# Reshaping a minibinder for an Rrf2 family regulator

The starting design is a helical minibinder of 66 residues, modelled against an Rrf2 family transcriptional regulator from Acidobacteriota (possibly one domain of it). All structures and outcomes here are computed predictions, and real binding may differ.

Target sequence: MKGSAKGRYGLQLMVELALQAGRGPILVDAIAGRQGLPPKFLRVLLGSLKTAGLVKVQRGPSGGCELARHPSHISALEVLETLEGRLGGLSLPPDATHGARAVRELWTRSTEAARAVLKATTLADLATRQQALEVDSHGYSI

Starting binder: SDNLTPEEIERALDLFARYFDTLARLKREGDEERIKELEKKFKRFNESDSEEAFEEAKSLLDKFEQ

Folding the sequences together gives this model.
């Protein structure tokens, strides 16, 4: 399954907000600097996420962005489907044969399994895993 | 800036998606000259919501995707 840049970076942005949860609004430019992404890209991405009720965005010099809900209550699936639309569309010919039906069944099961993993994975889970991976990287060199 | 319509937001996201795909391809090819040109042109798009900045960036991506 190939994700678009907006799904990948959107989820990455949401994980960054989860890592900062409870610390007040975060400036978009600070996130952009940390993630190595254009600030405008993040601003337009936040526009979509705000419209979906996943982030709050405040304007002005003391403004910024933050998650609209606790990170344990936002799944990776919710983020990805907000940005990409429903995952797992299957483009097969009309089922004129048993072979087409079996392949369609397999594709549906595979898609549903992938969606189940994403639905079970919260932003809190990803933030925790991200922190663990950063510690391992840091402790690798000696 | 804050005044982008939903349509302007969506087209900007689509343009950025094309930018990232093109940049990744050029990096794999080692085409440093086109990488510089792409990043320079998108700098203006990053700093401006003007139609001109959008059209310049889109035009460059159209050229590089042929």

The binder lays its first helix across a largely nonpolar patch. Its Ile9, Ala12 and Leu13 gather around target Val44, with Leu13 also reaching Phe41 and Leu45. Binder Phe16 rests on target Pro38, Lys40 and Phe41, while binder Phe20 meets target Ala5, Tyr9, Leu37, Pro38 and Phe41.

Polar contacts surround this patch. Binder Glu10 and Asp14 form salt bridges with target Lys6, as binder Asp2 does with target Arg59. Target Lys40 is held by backbone hydrogen bonds from binder Phe45 and Ser48 and a salt bridge from binder Asp49.

Every swap is made in the binder, starting from the best design so far, called the incumbent.

## Design 1

Q: Claim: p.Leu13Ile is predicted to bind better than the incumbent. Agree or disagree?

A: Disagree; it comes out about equal, and the incumbent stays. In helix 1, isoleucine keeps leucine's contacts with target Val44 and Leu45 but trades Phe41 for Lys6. Binder Glu10 gains packing against that lysine, binder Asp14 loses its salt bridge to it, and binder Phe20 leaves target Ala5. A nonpolar side chain of the same size seems to serve equally well.

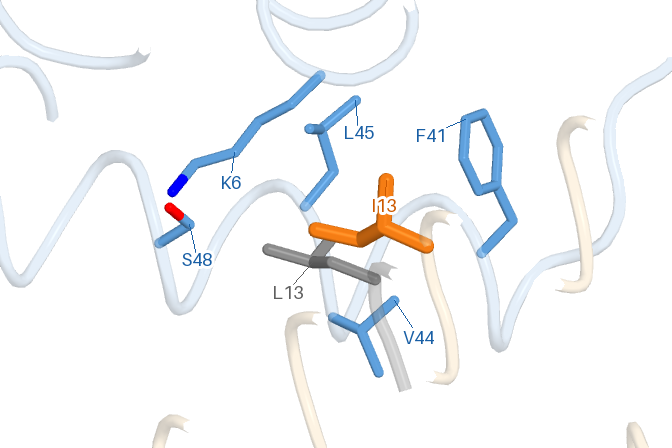
The p.Leu13Ile swap, with the old side chain gray, the new one orange, and target Lys6, Phe41, Val44 and Leu45 blue. In every panel, a dashed line is a polar contact in that particular model; a bond that most other predictions lack is treated as absent in the text.

## Design 2

Q: What is the impact of p.Leu13Asn on predicted binding strength?

A: It decreases. Leucine lies against target Phe41, Val44 and Leu45, whereas the asparagine variant cannot be placed reliably. A polar amide probably pays to shed water on this greasy surface without finding hydrogen bonds in return.

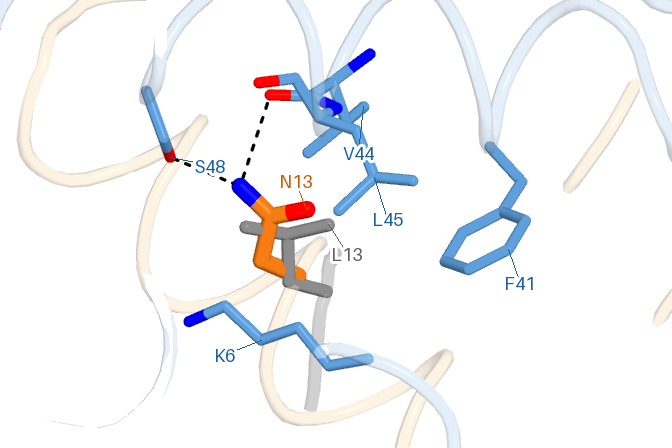
The p.Leu13Asn swap beside target Phe41, Val44 and Leu45.

## Design 3

Q: Suppose p.Ala12Asp is present. Would we expect a poorer binder?

A: No, one about as good as before, and the swap is not kept. Aspartate touches target Val44 from helix 1 as alanine does, though binder Asp2 stops packing against target Arg59. Position 12 may lie near enough to the rim for a charge to stay in water.

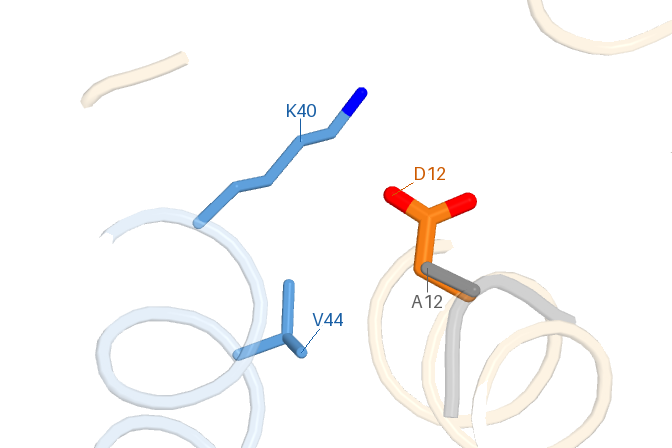
The p.Ala12Asp swap with target Lys40 and Val44.

## Design 4

Q: For predicted binding, is p.Ala12Leu with p.Asn46Trp an upgrade or a downgrade?

A: A downgrade. In the incumbent, Ala12 meets target Val44, and Asn46 in helix 2 only grazes target Pro38 and Lys40. With both enlarged, no dependable binding arrangement emerges. Crowding is plausible, but neither swap can be blamed individually.

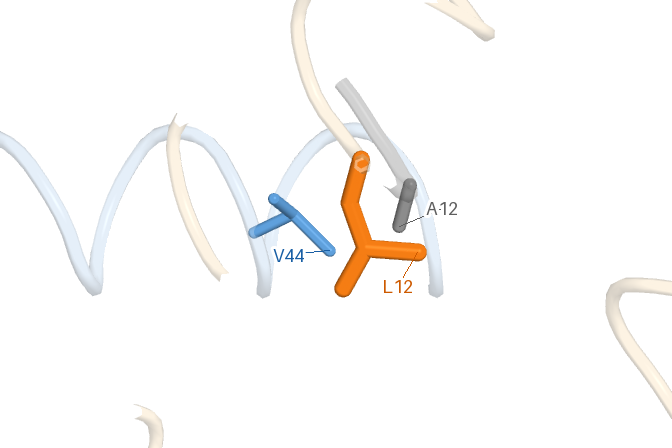
The p.Ala12Leu swap next to target Val44.

## Design 5

Q: Claim: p.Phe16Glu improves on the incumbent's modelled binding. Agree or disagree?

A: Disagree; it is predicted to bind far worse. From helix 1, the phenylalanine ring covers target Pro38, Lys40 and Phe41, and the binder's placement becomes uncertain without it. Glutamate likely removes a broad packing surface while pushing a charge into the middle of the interface.

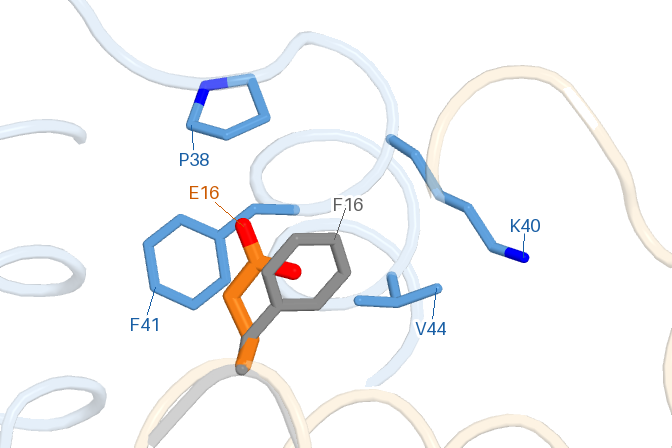
The p.Phe16Glu swap with target Pro38, Lys40, Phe41 and Val44.

## Design 6

Q: How does p.Leu4Lys affect computed binding strength?

A: It falls. Leu4, in the loop before helix 1, brushes target Val44. Lysine makes similarly faint contact with target Val44 and Lys40, and binder Asp2 loses its packing against target Arg59. Repulsion between the lysines may contribute, although such light contacts leave the cause unclear.

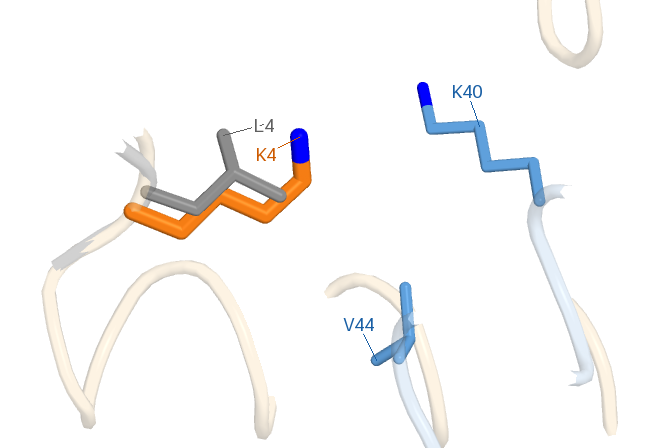
The p.Leu4Lys swap near target Lys40 and Val44.

## Design 7

Q: Suppose the binder carries p.Leu13Phe. Is it predicted to become a poorer binder?

A: Yes, a poorer one. Leucine's fit against target Phe41, Val44 and Leu45 gives way to an uncertain pose. Since isoleucine is tolerated and asparagine is not, this site appears to need nonpolar character within a size limit that the rigid ring exceeds.

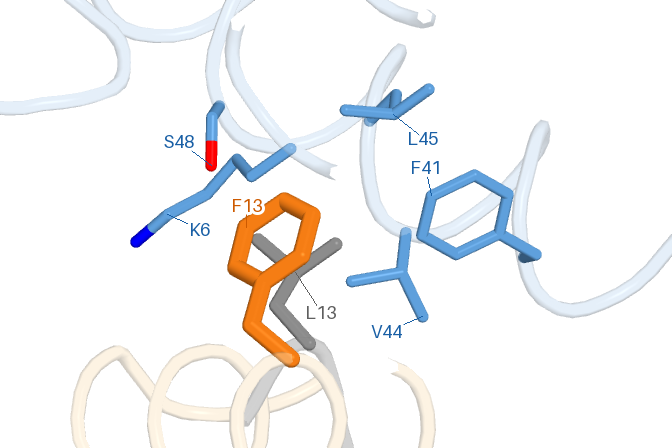
The p.Leu13Phe swap among target Phe41, Val44 and Leu45.

## Design 8

Q: Is p.Ala17Arg together with p.Phe20Arg an upgrade or a downgrade for modelled binding?

A: A large downgrade. On helix 1, Ala17 just skims target Ala5, while Phe20 nestles among target Ala5, Tyr9, Leu37, Pro38 and Phe41. The double variant has no trustworthy pose. Losing the ring could be costly, as could adding positive charges near target Lys6, but the effects cannot be separated here.

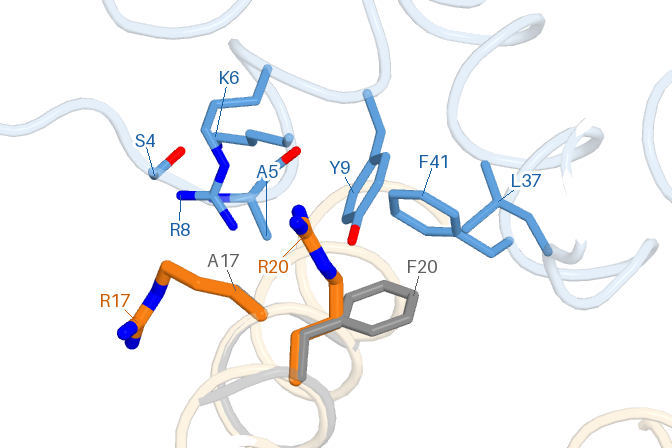
The p.Ala17Arg and p.Phe20Arg swaps with target Ala5, Lys6, Arg8, Tyr9, Leu37 and Phe41.

## Design 9

Q: Claim: p.Asp49Arg gives a better predicted binder than the incumbent. Agree or disagree?

A: Disagree; the prediction is far worse. Asp49 reaches from a binder loop to form a salt bridge with target Lys40, and with arginine there the complex is poorly defined. Reversing the charge presumably turns attraction into repulsion and may disturb the backbone hydrogen bonds to the same lysine.

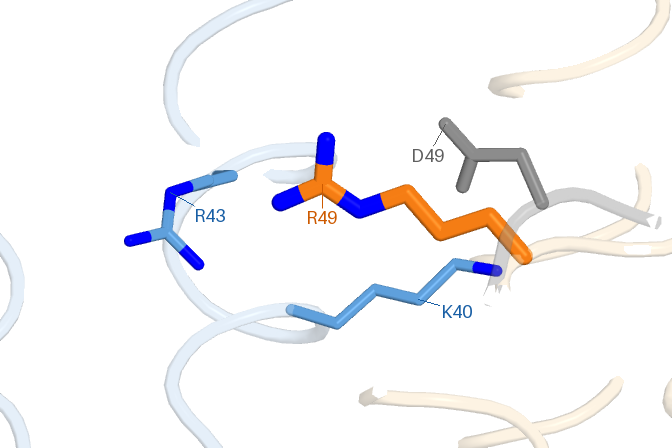
The p.Asp49Arg swap with target Lys40 and Arg43.

## Design 10

Q: What does p.Phe42Val do to expected binding strength?

A: It drops sharply. Binder Phe42, in helix 2, has no consistent contact with the target, yet the valine variant finds no convincing placement. Interface contacts do not explain this. The ring may support the binder's own fold, which a smaller side chain less suited to helices could weaken.

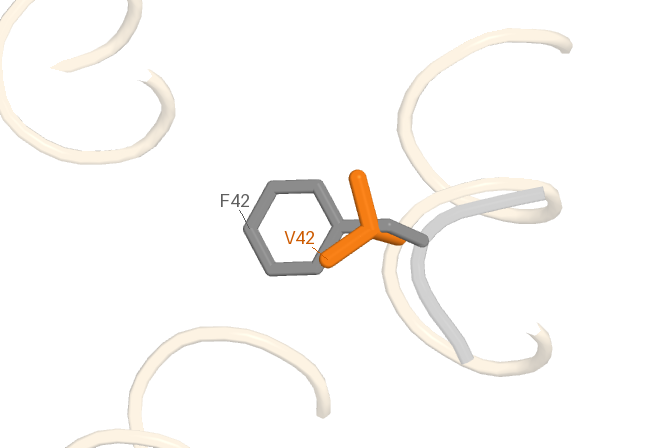
The p.Phe42Val swap, with no target residue close enough to draw.

## Design 11

Q: Suppose p.Asp14Phe is introduced. Does the model expect a poorer binder?

A: Yes, it does. Asp14 in helix 1 pairs with target Lys6, whereas the phenylalanine variant's contacts cannot be assigned with confidence. Design 1 loses that salt bridge at no clear cost, so the trouble may instead be a bulky nonpolar ring at a polar edge.

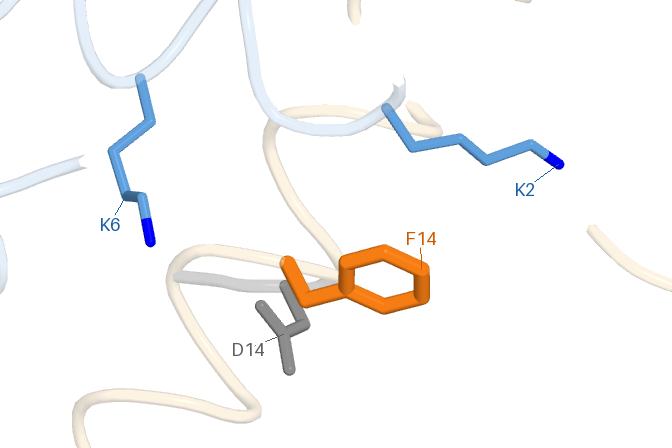
The p.Asp14Phe swap near target Lys2 and Lys6.

## Design 12

Q: For computed binding, is p.Ala17Glu an upgrade or a downgrade?

A: An upgrade, and it becomes the incumbent. Where alanine hardly reaches target Ala5, glutamate lies against target Ser4 and Ala5 and hydrogen-bonds to the Ala5 backbone. A target helix begins here, and the exposed backbone NH groups at a helix start suit a carboxylate. This apparently outweighs losing the salt bridge between binder Asp14 and target Lys6.

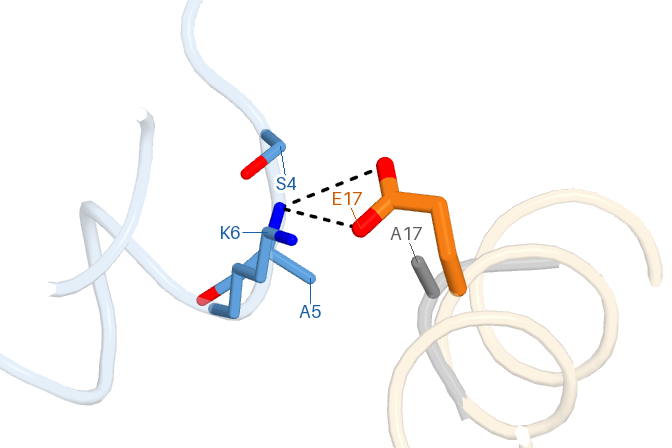
The p.Ala17Glu swap beside target Ser4, Ala5 and Lys6.

## Design 13

Q: Claim: p.Glu17Tyr is expected to bind better than this incumbent. Agree or disagree?

A: Disagree; it is predicted to bind far worse, so Glu17 stays. Tyrosine touches target Ala5, Lys6 and Phe41 but gives up Ser4 and the backbone hydrogen bond, and binder Phe20 loses target Ala5. Aromatic bulk seems a poor substitute for a well-placed hydrogen bond acceptor.

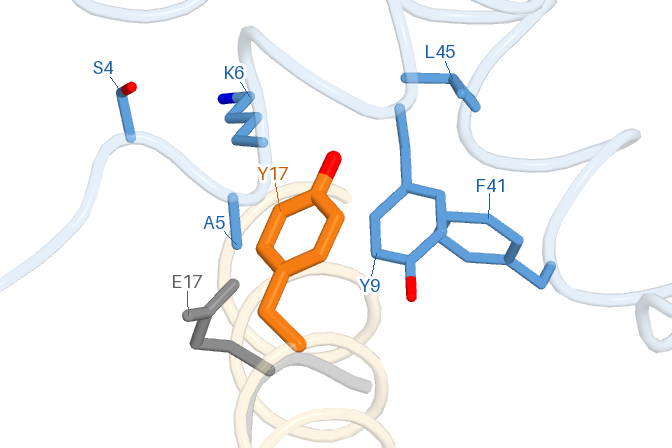
The p.Glu17Tyr swap with target Ser4, Ala5, Lys6 and Phe41.

## Design 14

Q: What is the effect of p.Phe45Gln on modelled binding strength?

A: It decreases. Phe45 in helix 2 leans on target Lys40 and hydrogen-bonds to it through the backbone. Glutamine keeps neither contact, although binder Tyr19 now meets target Pro38. Because glutamine has the same backbone atoms, the ring probably helps position the partners in that bond.

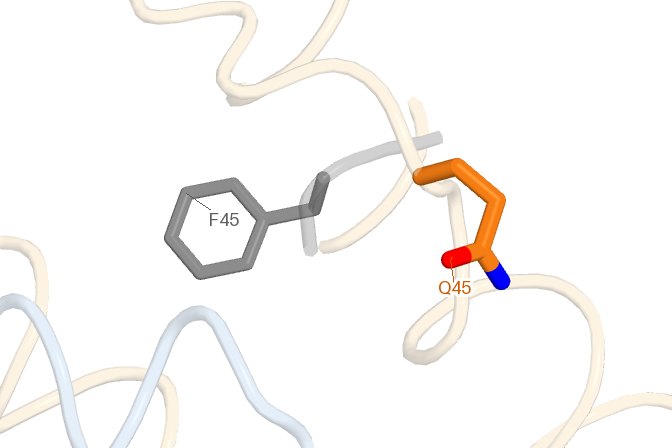
The p.Phe45Gln swap, with no target residue near enough to show.

## Design 15

Q: Suppose p.Leu4Tyr and p.Phe16Tyr are both present. Is a poorer binder predicted?

A: No, a better one, and both join Glu17 in the incumbent. Binder Tyr4 settles against target Val44, which leucine only brushes. Binder Tyr16 retains the ring's contacts with target Pro38, Lys40 and Phe41. Fuller coverage of Val44 is a possible explanation, but neither swap is tested alone, so the gain belongs to the pair.

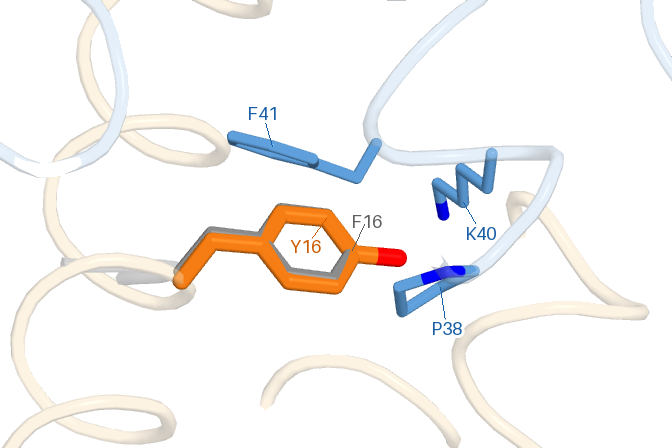
The p.Phe16Tyr swap against target Pro38, Lys40 and Phe41.

## Design 16

Q: Is p.Phe20Tyr an upgrade or a downgrade for expected binding?

A: A steep downgrade. Residue 20 leaves the pocket formed by target Ala5, Tyr9, Leu37, Pro38 and Phe41 to touch target Gly36 and hydrogen-bond to its backbone. The binder shifts: its Ile9, Ala12 and Leu13 lose target Gly47, Val44 and Phe41, respectively. Its Tyr4 and Ile9 now meet target Phe41, and Ile9 also reaches target Lys6. The pocket seemingly cannot accommodate the added hydroxyl.

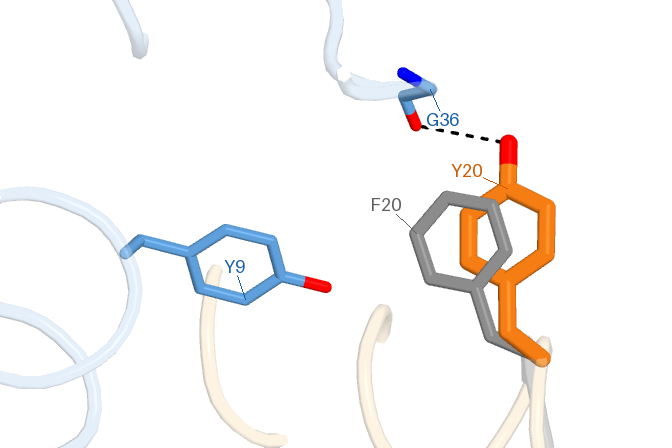
The p.Phe20Tyr swap with target Tyr9 and Gly36.

## Design 17

Q: Claim: p.Lys63Glu beats the incumbent in predicted binding. Agree or disagree?

A: Agree, it is predicted to bind better, and the swap is kept. Neither side chain makes lasting contact with the target from helix 3, though binder Asn46 now rests on target Pro38. Direct contacts at position 63 offer no explanation. A more negative binder may complement the target's positively charged face.

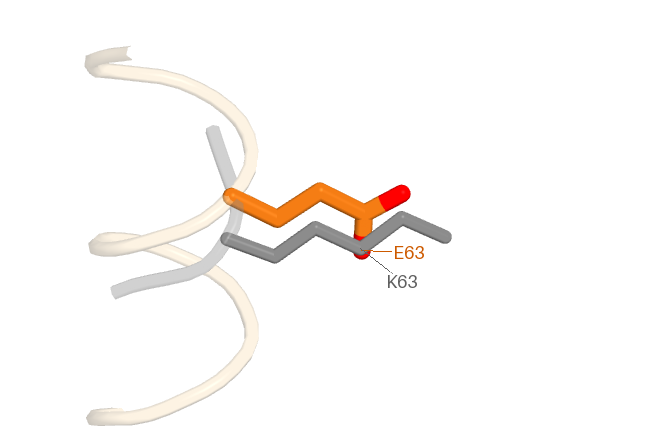
The p.Lys63Glu swap, with no target residue within drawing range.

## The resulting binder

Design 17 is the best overall, with predicted binding far better than the starting design's. It carries p.Leu4Tyr, p.Phe16Tyr, p.Ala17Glu and p.Lys63Glu.

Final binder: SDNYTPEEIERALDLYERYFDTLARLKREGDEERIKELEKKFKRFNESDSEEAFEEAKSLLDEFEQ

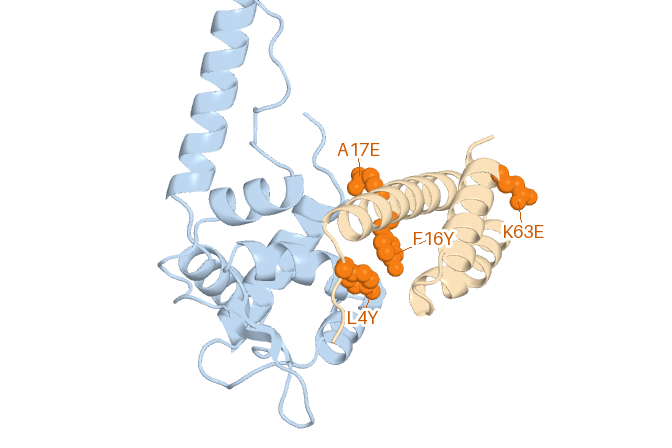
The final complex, with the target pale blue, the binder pale orange and the side chains changed from the start as orange spheres.

## What this target wants

The predictions favor a nonpolar helix face over target Pro38, Phe41, Val44 and Leu45. Binder position 13 suits a medium aliphatic side chain, leucine or isoleucine, and position 16 an aromatic ring. Position 20 favors phenylalanine, with even tyrosine faring much worse. Binder Tyr4, Ile9 and Ala12 complete the cover of target Val44, and position 12 also tolerates aspartate.

Around that core, the predictions favor well-placed acidic groups: binder Glu17 at the backbone of target Ala5, and binder Asp49 at target Lys40, supported by binder Phe45 and Ser48. Away from the interface, they prefer phenylalanine at binder position 42 and glutamate at 63.

They argue against polar replacements in the core, positive charge near target Lys40, and bulky rings at binder positions 13, 14 and 17. A new contact appears to be of little use when it displaces the packing or hydrogen bonds already holding the binder in place.